# Substitutions in a minibinder against a Metallosphaera hakonensis endonuclease

The target is an endonuclease from Metallosphaera hakonensis, possibly a single domain of it.

Target sequence: MGSMAEEWETDYEEVRLFFKEVLEAERIDLSSMNTFTFKDKEGKFGLKGVTYKINILTAHGKVYLIELKSFANADDVDWFFFKTSVIAKALGFSEPIRMFMAVTATDEALERAKEYGIKMLAADVIEKPKPRRSGGRKLQS

Starting minibinder: SNYPVLKREQSVLEGKTYDVTFSDDDGNIRATVYDAETGKEAFQIFADSIEIARILMRVKVKLRKRRQ

A model of the two together, with the target as the first chain:
Amino acid sequence: MGSMAEEWETDYEEVRLFFKEVLEAERIDLSSMNTFTFKDKEGKFGLKGVTYKINILTAHGKVYLIELKSFANADDVDWFFFKTSVIAKALGFSEPIRMFMAVTATDEALERAKEYGIKMLAADVIEKPKPRRSGGRKLQS
Amino acid sequence: SNYPVLKREQSVLEGKTYDVTFSDDDGNIRATVYDAETGKEAFQIFADSIEIARILMRVKVKLRKRRQ
């Protein structure tokens, strides 16, 4: 196996192809998706000096802000919500559609996506070890 | 399961038979995929519709074979 960085890059292309058919079923052509890079030098919209990278496309008269990952936990969803909020402000999108597509996702990521109103797809849902009786909604498989 | 069952179906993918249960998770779909021969859960999918869940299942099974 390659290094972690090499697996990430190979993983990204595989993830992109993984979701191509899903997006086509939604009548969204993945090939028309543009990767946008934005550096907030002055911290006008978000964190000062931070560079944000996001996938953007327009379909059906709407702007989509899209994340594609092989693995997603709750922190990944939190970051996605934050950076898309920065990008939406910077580019003047009033109601973008946020989509997060992960090959593998934790239940906590799915719950966070619901809280943020993010459209989330996962091809493999995993559970973290925790007591289900402690007030959380349990998931069974 | 705590999620109401919406539909069950059987699917043959890459020469293997799966039993699939589609459940309602607050308006989204959880698809629990079982190996039909062993009865064991193979994986679980989260999607916004049954149609999308079926696509994800097909792609997931294909990619699992390529990693072997």
């Amino acid at each position: 196996m390659g290094s972690m960085a090499e697996e990430w890059e190979t993983d990204y292309e595989e993830v992109r192809l993984f979701f191509k058919e899903v997006l086509e079923a939604e009548r969204i052509d993945l090939s028309s998706m543009n990767t946008f890079t934005f550096k907030d030098k002055e911290g006008k919209f978000g964190l000062k000096g931070v560079t944000y990278k996001i996938n953007i496309l327009t379909a059906h008269g709407k702007v989509y802000l899209i994340e594609l990952k092989s693995f997603a936990n709750a922190d990944d969803v939190d970051w996605f919500f934050f950076k898309t909020s920065v990008i939406a402000k910077a580019l003047g999108f009033s109601e973008p559609i946020r989509m997060f597509m992960a090959v593998t996702a934790t239940d906590e990521a799915l719950e966070r996506a619901k809280e943020y109103g993010i459209k989330m797809l996962a091809a493999d849902v995993i559970e973290k070890p925790k007591p289900r009786r402690s007030g959380g909604r349990k998931l069974q498989s | 399961s705590n999620y109401p069952v919406l539909k069950r179906e059987q699917s043959v993918l890459e020469g293997k038979t799966y039993d699939v249960t589609f459940s309602d998770d607050d308006g989204n779909i959880r698809a629990t995929v079982y190996d039909a021969e062993t009865g064991k859960e193979a994986f679980q999918i989260f999607a916004d519709s049954i149609e999308i869940a079926r696509i994800l299942m097909r792609v997931k099974v294909k990619l699992r074979k390529r990693r072997q």

The site on the target includes a helical face bearing Phe18, Phe19, Glu21 and Val22, a stretch from Met120 to Val125, and the helical residues Asp107, Leu110 and Lys114. All structures and binding effects here are computed, not measured.

Every substitution is in the binder. Each mutant is compared with the baseline, the best design so far, and is carried forward only where stated.

## Isoleucine 45 to valine

If tested, this mutant should come out about level with the baseline. Both side chains at this strand position rest against target Ala123, so the extra carbon of isoleucine appears dispensable.

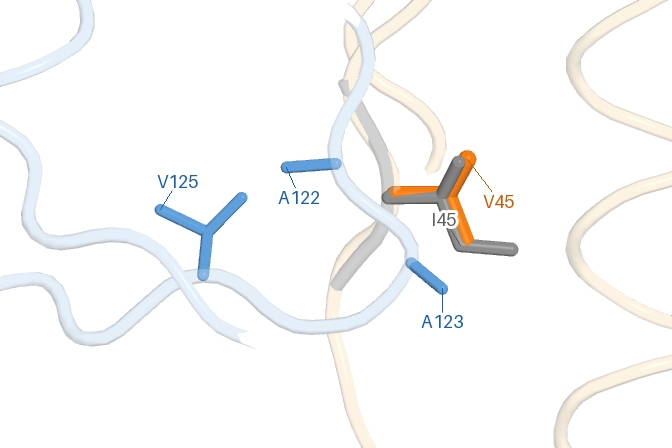
Isoleucine 45 to valine near target Ala122, Ala123 and Val125, with the old side chain gray, the new one orange and target residues blue. Each close-up shows one of several predicted models, with close polar atoms joined by dashes; the text counts only contacts that most of the models share.

## Isoleucine 45 to valine, isoleucine 52 to glutamate, leucine 56 to arginine

This mutant may well bind far less tightly, and no reliable pose emerges. In the baseline, the binder's helical Ile52 and Leu56 together cover target Phe18, Phe19, Val22 and Leu121. Since Val45 alone is tolerated, placing charges against this hydrophobic patch is the likely cause.

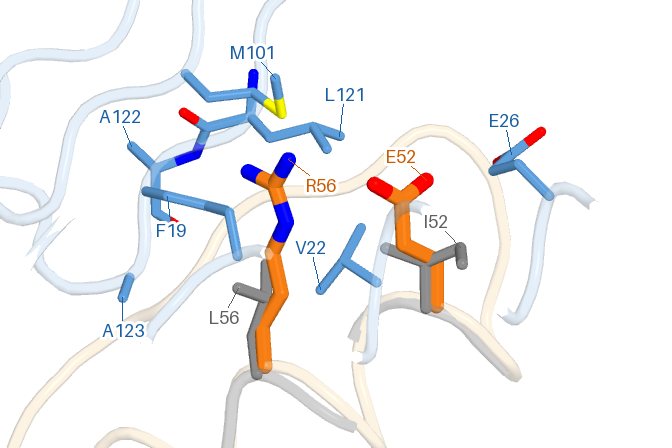
Leucine 56 to arginine and isoleucine 52 to glutamate, overlaid on the baseline pose near target Phe19, Val22, Glu26 and Leu121.

## Asparagine 2 to aspartate, aspartate 25 to asparagine, isoleucine 45 to valine

The modelled mutant is seemingly a much weaker binder, with no dependable placement. Binder Asn2 has no stable target contact, whereas Asp25 forms a salt bridge with target Lys114. Losing that charge pair may matter, but its effect is not isolated.

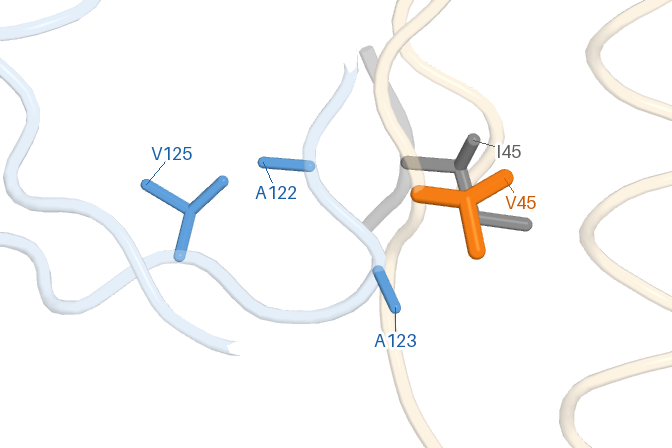
Isoleucine 45 to valine beside target Ala122, Ala123 and Val125.

## Tyrosine 3 to glutamate, arginine 30 to glutamate

These substitutions leave the binder far weaker in prediction, its pose uncertain. Binder Tyr3 makes no lasting contact, but Arg30, on a strand, pairs with target Asp107. Glutamate there would plausibly turn attraction into repulsion.

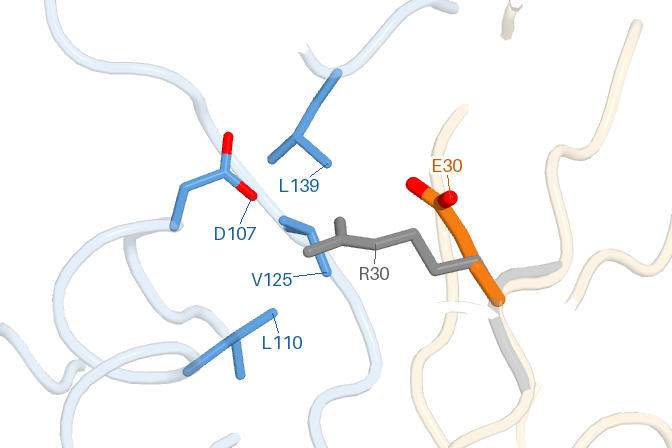
Arginine 30 to glutamate, overlaid on the baseline pose near target Asp107, Leu110 and Val125.

## Isoleucine 45 to phenylalanine, leucine 56 to phenylalanine, arginine 58 to serine

If tested, this mutant should fall far behind the baseline. It cannot be placed with confidence. The rings may crowd the surfaces around target Ala123 and Phe19, while serine cannot reproduce the salt bridge from binder Arg58 to target Glu21.

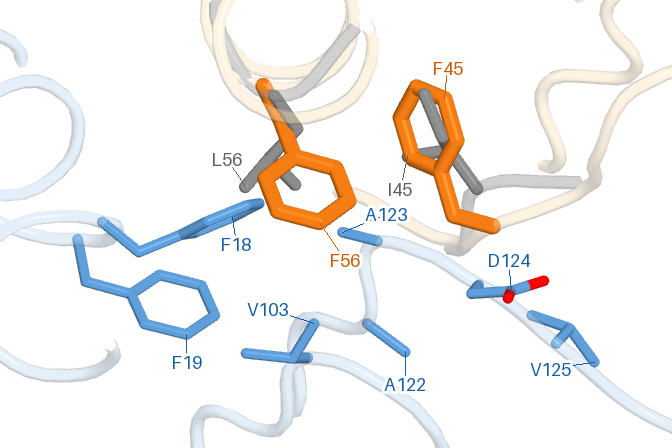
Leucine 56 and isoleucine 45 to phenylalanine, overlaid on the baseline pose near target Phe18, Phe19 and Ala123.

## Isoleucine 45 to methionine, phenylalanine 46 to methionine, arginine 58 to histidine

This mutant may well bind much less tightly. Binder Met45 still meets target Ala123. Met46 retains the backbone hydrogen bond to target Ala122 and the contact with Leu110, but loses the one phenylalanine makes with Met120. Binder His58 gives up the Glu21 salt bridge. Either loss could contribute.

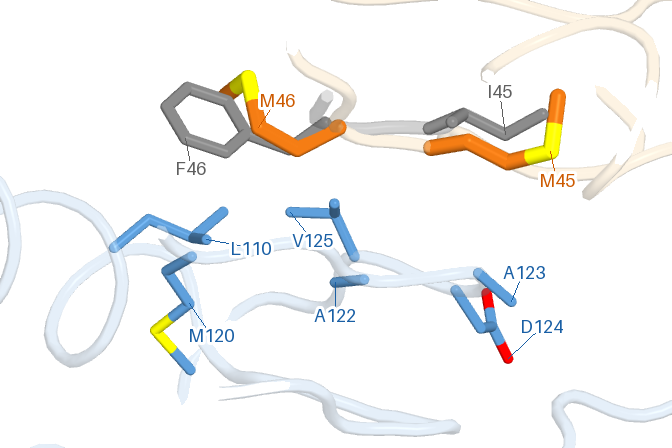
Phenylalanine 46 and isoleucine 45 to methionine near target Leu110, Met120 and Ala123.

## Arginine 58 to alanine

In the modelled complex, this mutant is seemingly a weaker binder. Alanine at this helical position cannot reach target Glu21. As a lone substitution, it suggests that the arginine's salt bridge is useful.

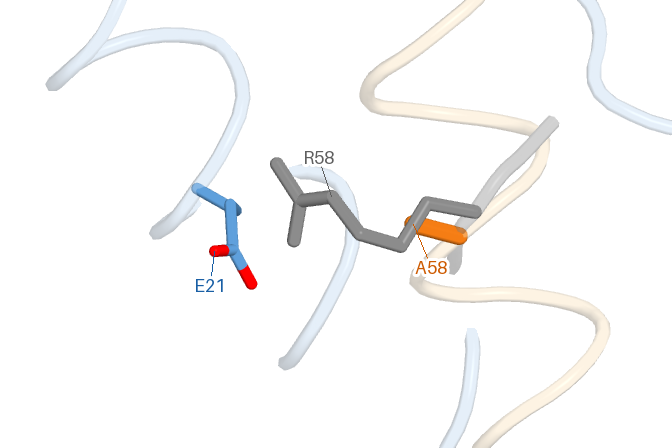
Arginine 58 to alanine opposite target Glu21.

## Tyrosine 3 to glutamine, arginine 30 to glutamate

The pair leaves a much weaker predicted binder, again without a trustworthy pose. The result recurs with a neutral residue at binder position 3, strengthening the case against a negative charge facing target Asp107. Loss of Tyr3 remains a possible contributor.

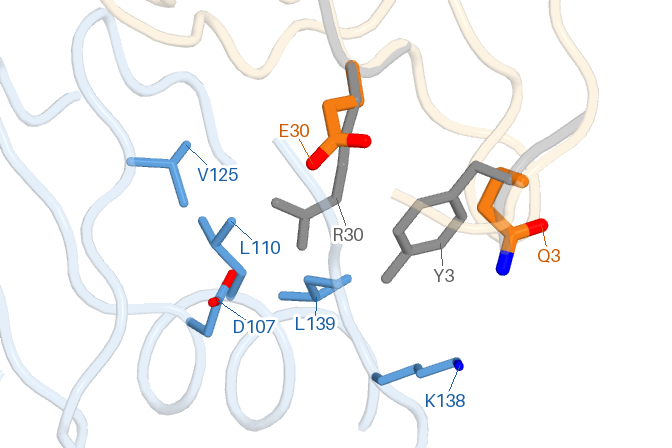
Arginine 30 to glutamate and tyrosine 3 to glutamine, overlaid on the baseline pose near target Asp107, Val125 and Lys138.

## Aspartate 48 to alanine, valine 59 to arginine

If tested, this mutant should roughly match the baseline. Alanine in the binder's loop removes both a salt bridge to target Lys119 and a like-charge approach to target Glu26, effects that may cancel. Binder Arg59 lies against target Phe18, as valine does.

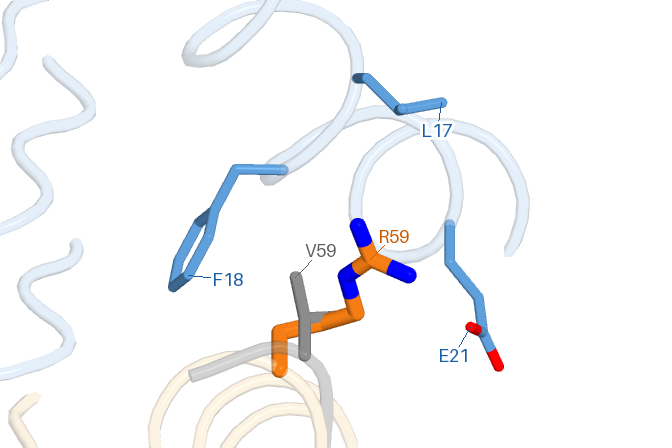
Valine 59 to arginine near target Leu17, Phe18 and Glu21.

## Asparagine 2 to arginine

Taken alone, this substitution may well leave binding as tight as before. Neither residue at this loop position engages the target consistently.

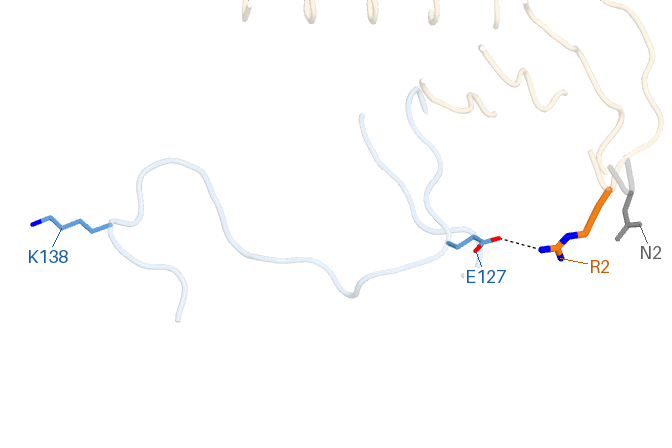
Asparagine 2 to arginine with target Glu127 and Lys138.

## Tyrosine 18 to phenylalanine, aspartate 48 to proline, lysine 60 to glutamate

The modelled mutant is seemingly a stronger binder and becomes the baseline. Binder position 18 has no regular target contact either way. Pro48 trades aspartate's charge interactions for nonpolar contact with target Lys119 and Leu121.

Binder Glu60 touches target Ala123 but loses lysine's Phe18 contact and sits unfavorably near Asp124, whose salt bridge passes from binder Lys60 to Arg64. Binder Leu56 also gains target Leu121 as Ile52 releases it. The rearranged packing may explain the gain, though no single substitution can be credited.

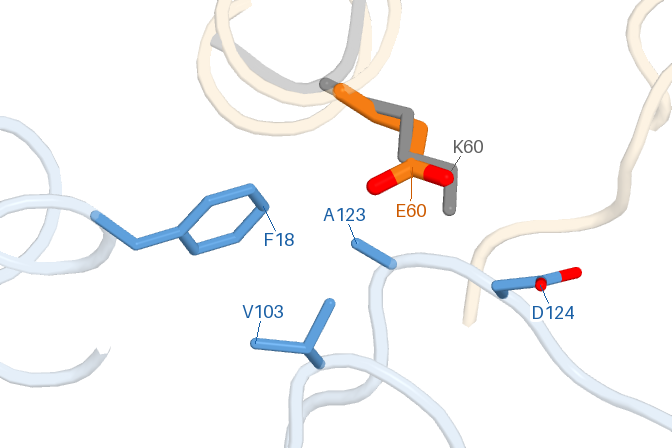
Lysine 60 to glutamate near target Phe18, Val103, Ala123 and Asp124.

## Phenylalanine 46 to aspartate

This substitution leaves the binder far weaker in prediction, with its position unresolved. The ring normally lies against target Leu110 and Met120, where burying a carboxylate is probably costly. The neighboring backbone bond to target Ala122 may suffer too.

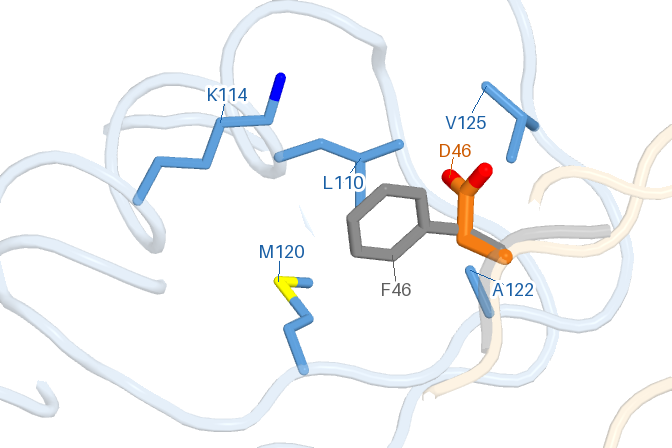
Phenylalanine 46 to aspartate, overlaid on the baseline pose near target Leu110, Met120 and Ala122.

## Leucine 63 to alanine

If tested, this mutant should come out ahead, and it is carried forward. Leucine on the binder's helix presses against target Phe18, whereas alanine only grazes it. The contacts do not explain the gain, although relief of crowding is possible.

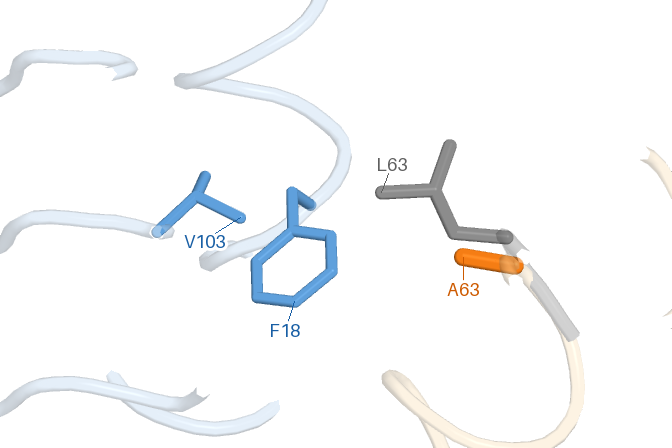
Leucine 63 to alanine near target Phe18 and Val103.

## Glutamine 44 to arginine

Taken alone, this mutant may well bind about as tightly as the baseline. Binder Arg44 keeps the strand's backbone hydrogen bond to target Val125, adds one to Asp124 and forms a salt bridge with Glu127. These extra polar contacts bring no evident benefit, perhaps because water competes for them.

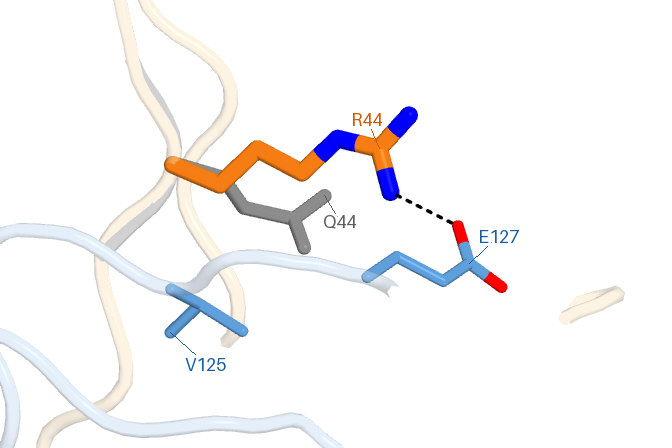
Glutamine 44 to arginine near target Val125 and Glu127.

## Isoleucine 45 to phenylalanine, arginine 58 to lysine

Modelled with the target, this mutant is seemingly much weaker and finds no convincing pose. Lysine keeps the charge facing target Glu21, and even alanine there costs less than this pair does. Crowding of target Ala123 by binder Phe45 is therefore a reasonable suspect.

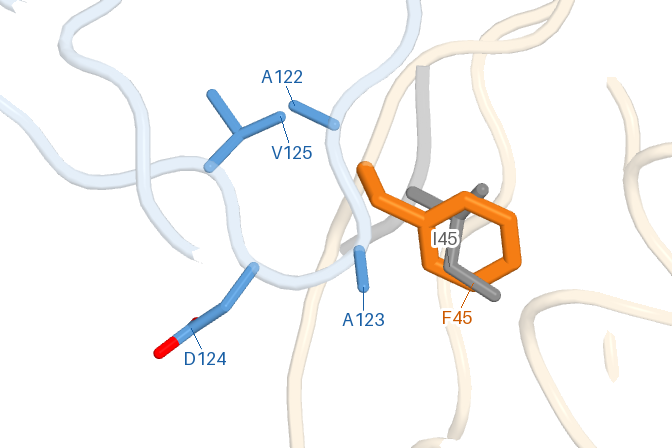
Isoleucine 45 to phenylalanine, overlaid on the baseline pose near target Ala122, Ala123 and Asp124.

## Serine 23 to glycine, valine 59 to asparagine

These substitutions leave a stronger predicted binder, which becomes the baseline. Binder position 23, on a strand, has no persistent target contact before or after. Asn59 preserves valine's contact with target Phe18 and adds a hydrogen bond to its backbone, while binder Leu56 picks up target Ala123. The new bond may help, but Gly23 could also contribute.

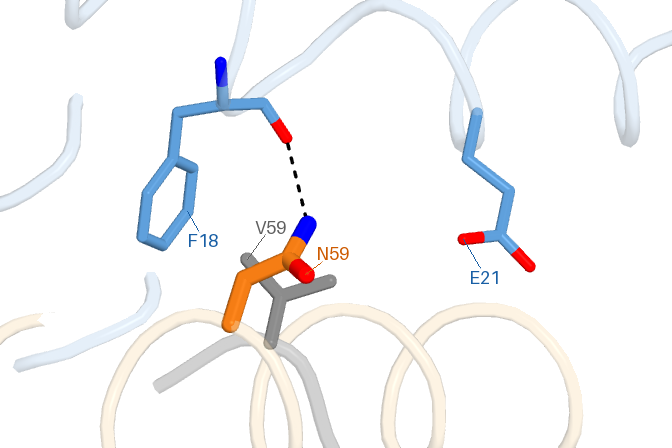
Valine 59 to asparagine near target Phe18 and Glu21.

## Phenylalanine 46 to alanine, isoleucine 52 to phenylalanine, arginine 58 to tyrosine

If tested, this mutant should trail the baseline. Binder Ala46 retains target Leu110 and the Ala122 backbone bond but loses Met120. Binder Phe52 shifts from target Val22 toward Ala25 and Glu26, and Tyr58 lacks the Glu21 salt bridge. A new hydrogen bond from binder Asn59 to Glu21 apparently does not make up for these losses.

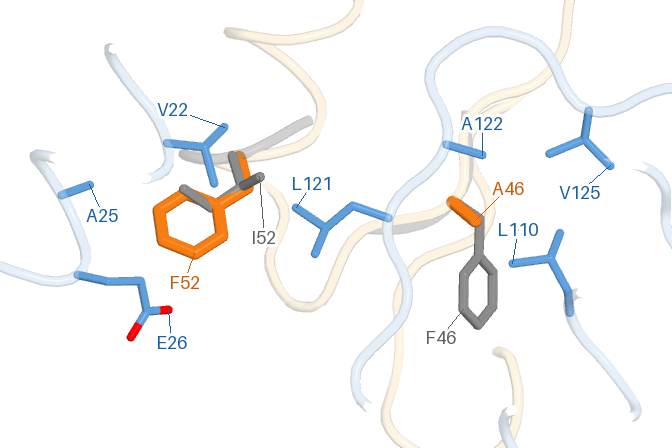
Phenylalanine 46 to alanine and isoleucine 52 to phenylalanine near target Val22, Ala25, Glu26 and Leu110.

## The resulting design

The best design carries Phe18, Gly23, Pro48, Asn59, Glu60 and Ala63. It is predicted to bind far better than the starting design, with a confidently modelled interface.

Final sequence: SNYPVLKREQSVLEGKTFDVTFGDDDGNIRATVYDAETGKEAFQIFAPSIEIARILMRNEVKARKRRQ

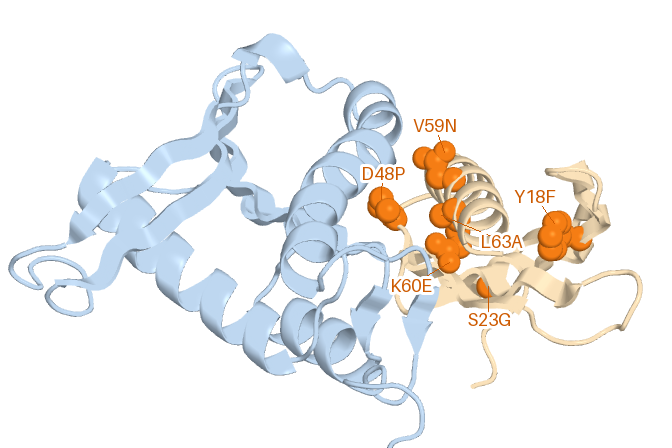
The whole final complex, with the target pale blue, the binder pale orange and side chains that differ from the start as orange spheres.

## What the target asks of a binder

The predictions favor a binder strand that pairs with the target backbone at Ala122 and Val125. On that strand, position 45 suits isoleucine or valine against target Ala123, and position 46 suits phenylalanine against target Leu110 and Met120. On the binder's helix, aliphatic residues at 52, 55 and 56 cover the patch around target Phe19, Val22 and Leu121.

Arginines at binder positions 30 and 58 complement target Asp107 and Glu21, while binder Arg64 pairs with target Asp124 and binder Asp26 with target Lys114. Near target Phe18, the models prefer alanine to leucine at binder position 63. Binder Pro48 and Asn59 are also favored, though only in combination with other substitutions.

The predictions argue against a negative charge at binder position 46 and against removing Arg58. On evidence from combined substitutions, they also disfavor charges at 52 and 56, glutamate at 30 and an aromatic ring at 45.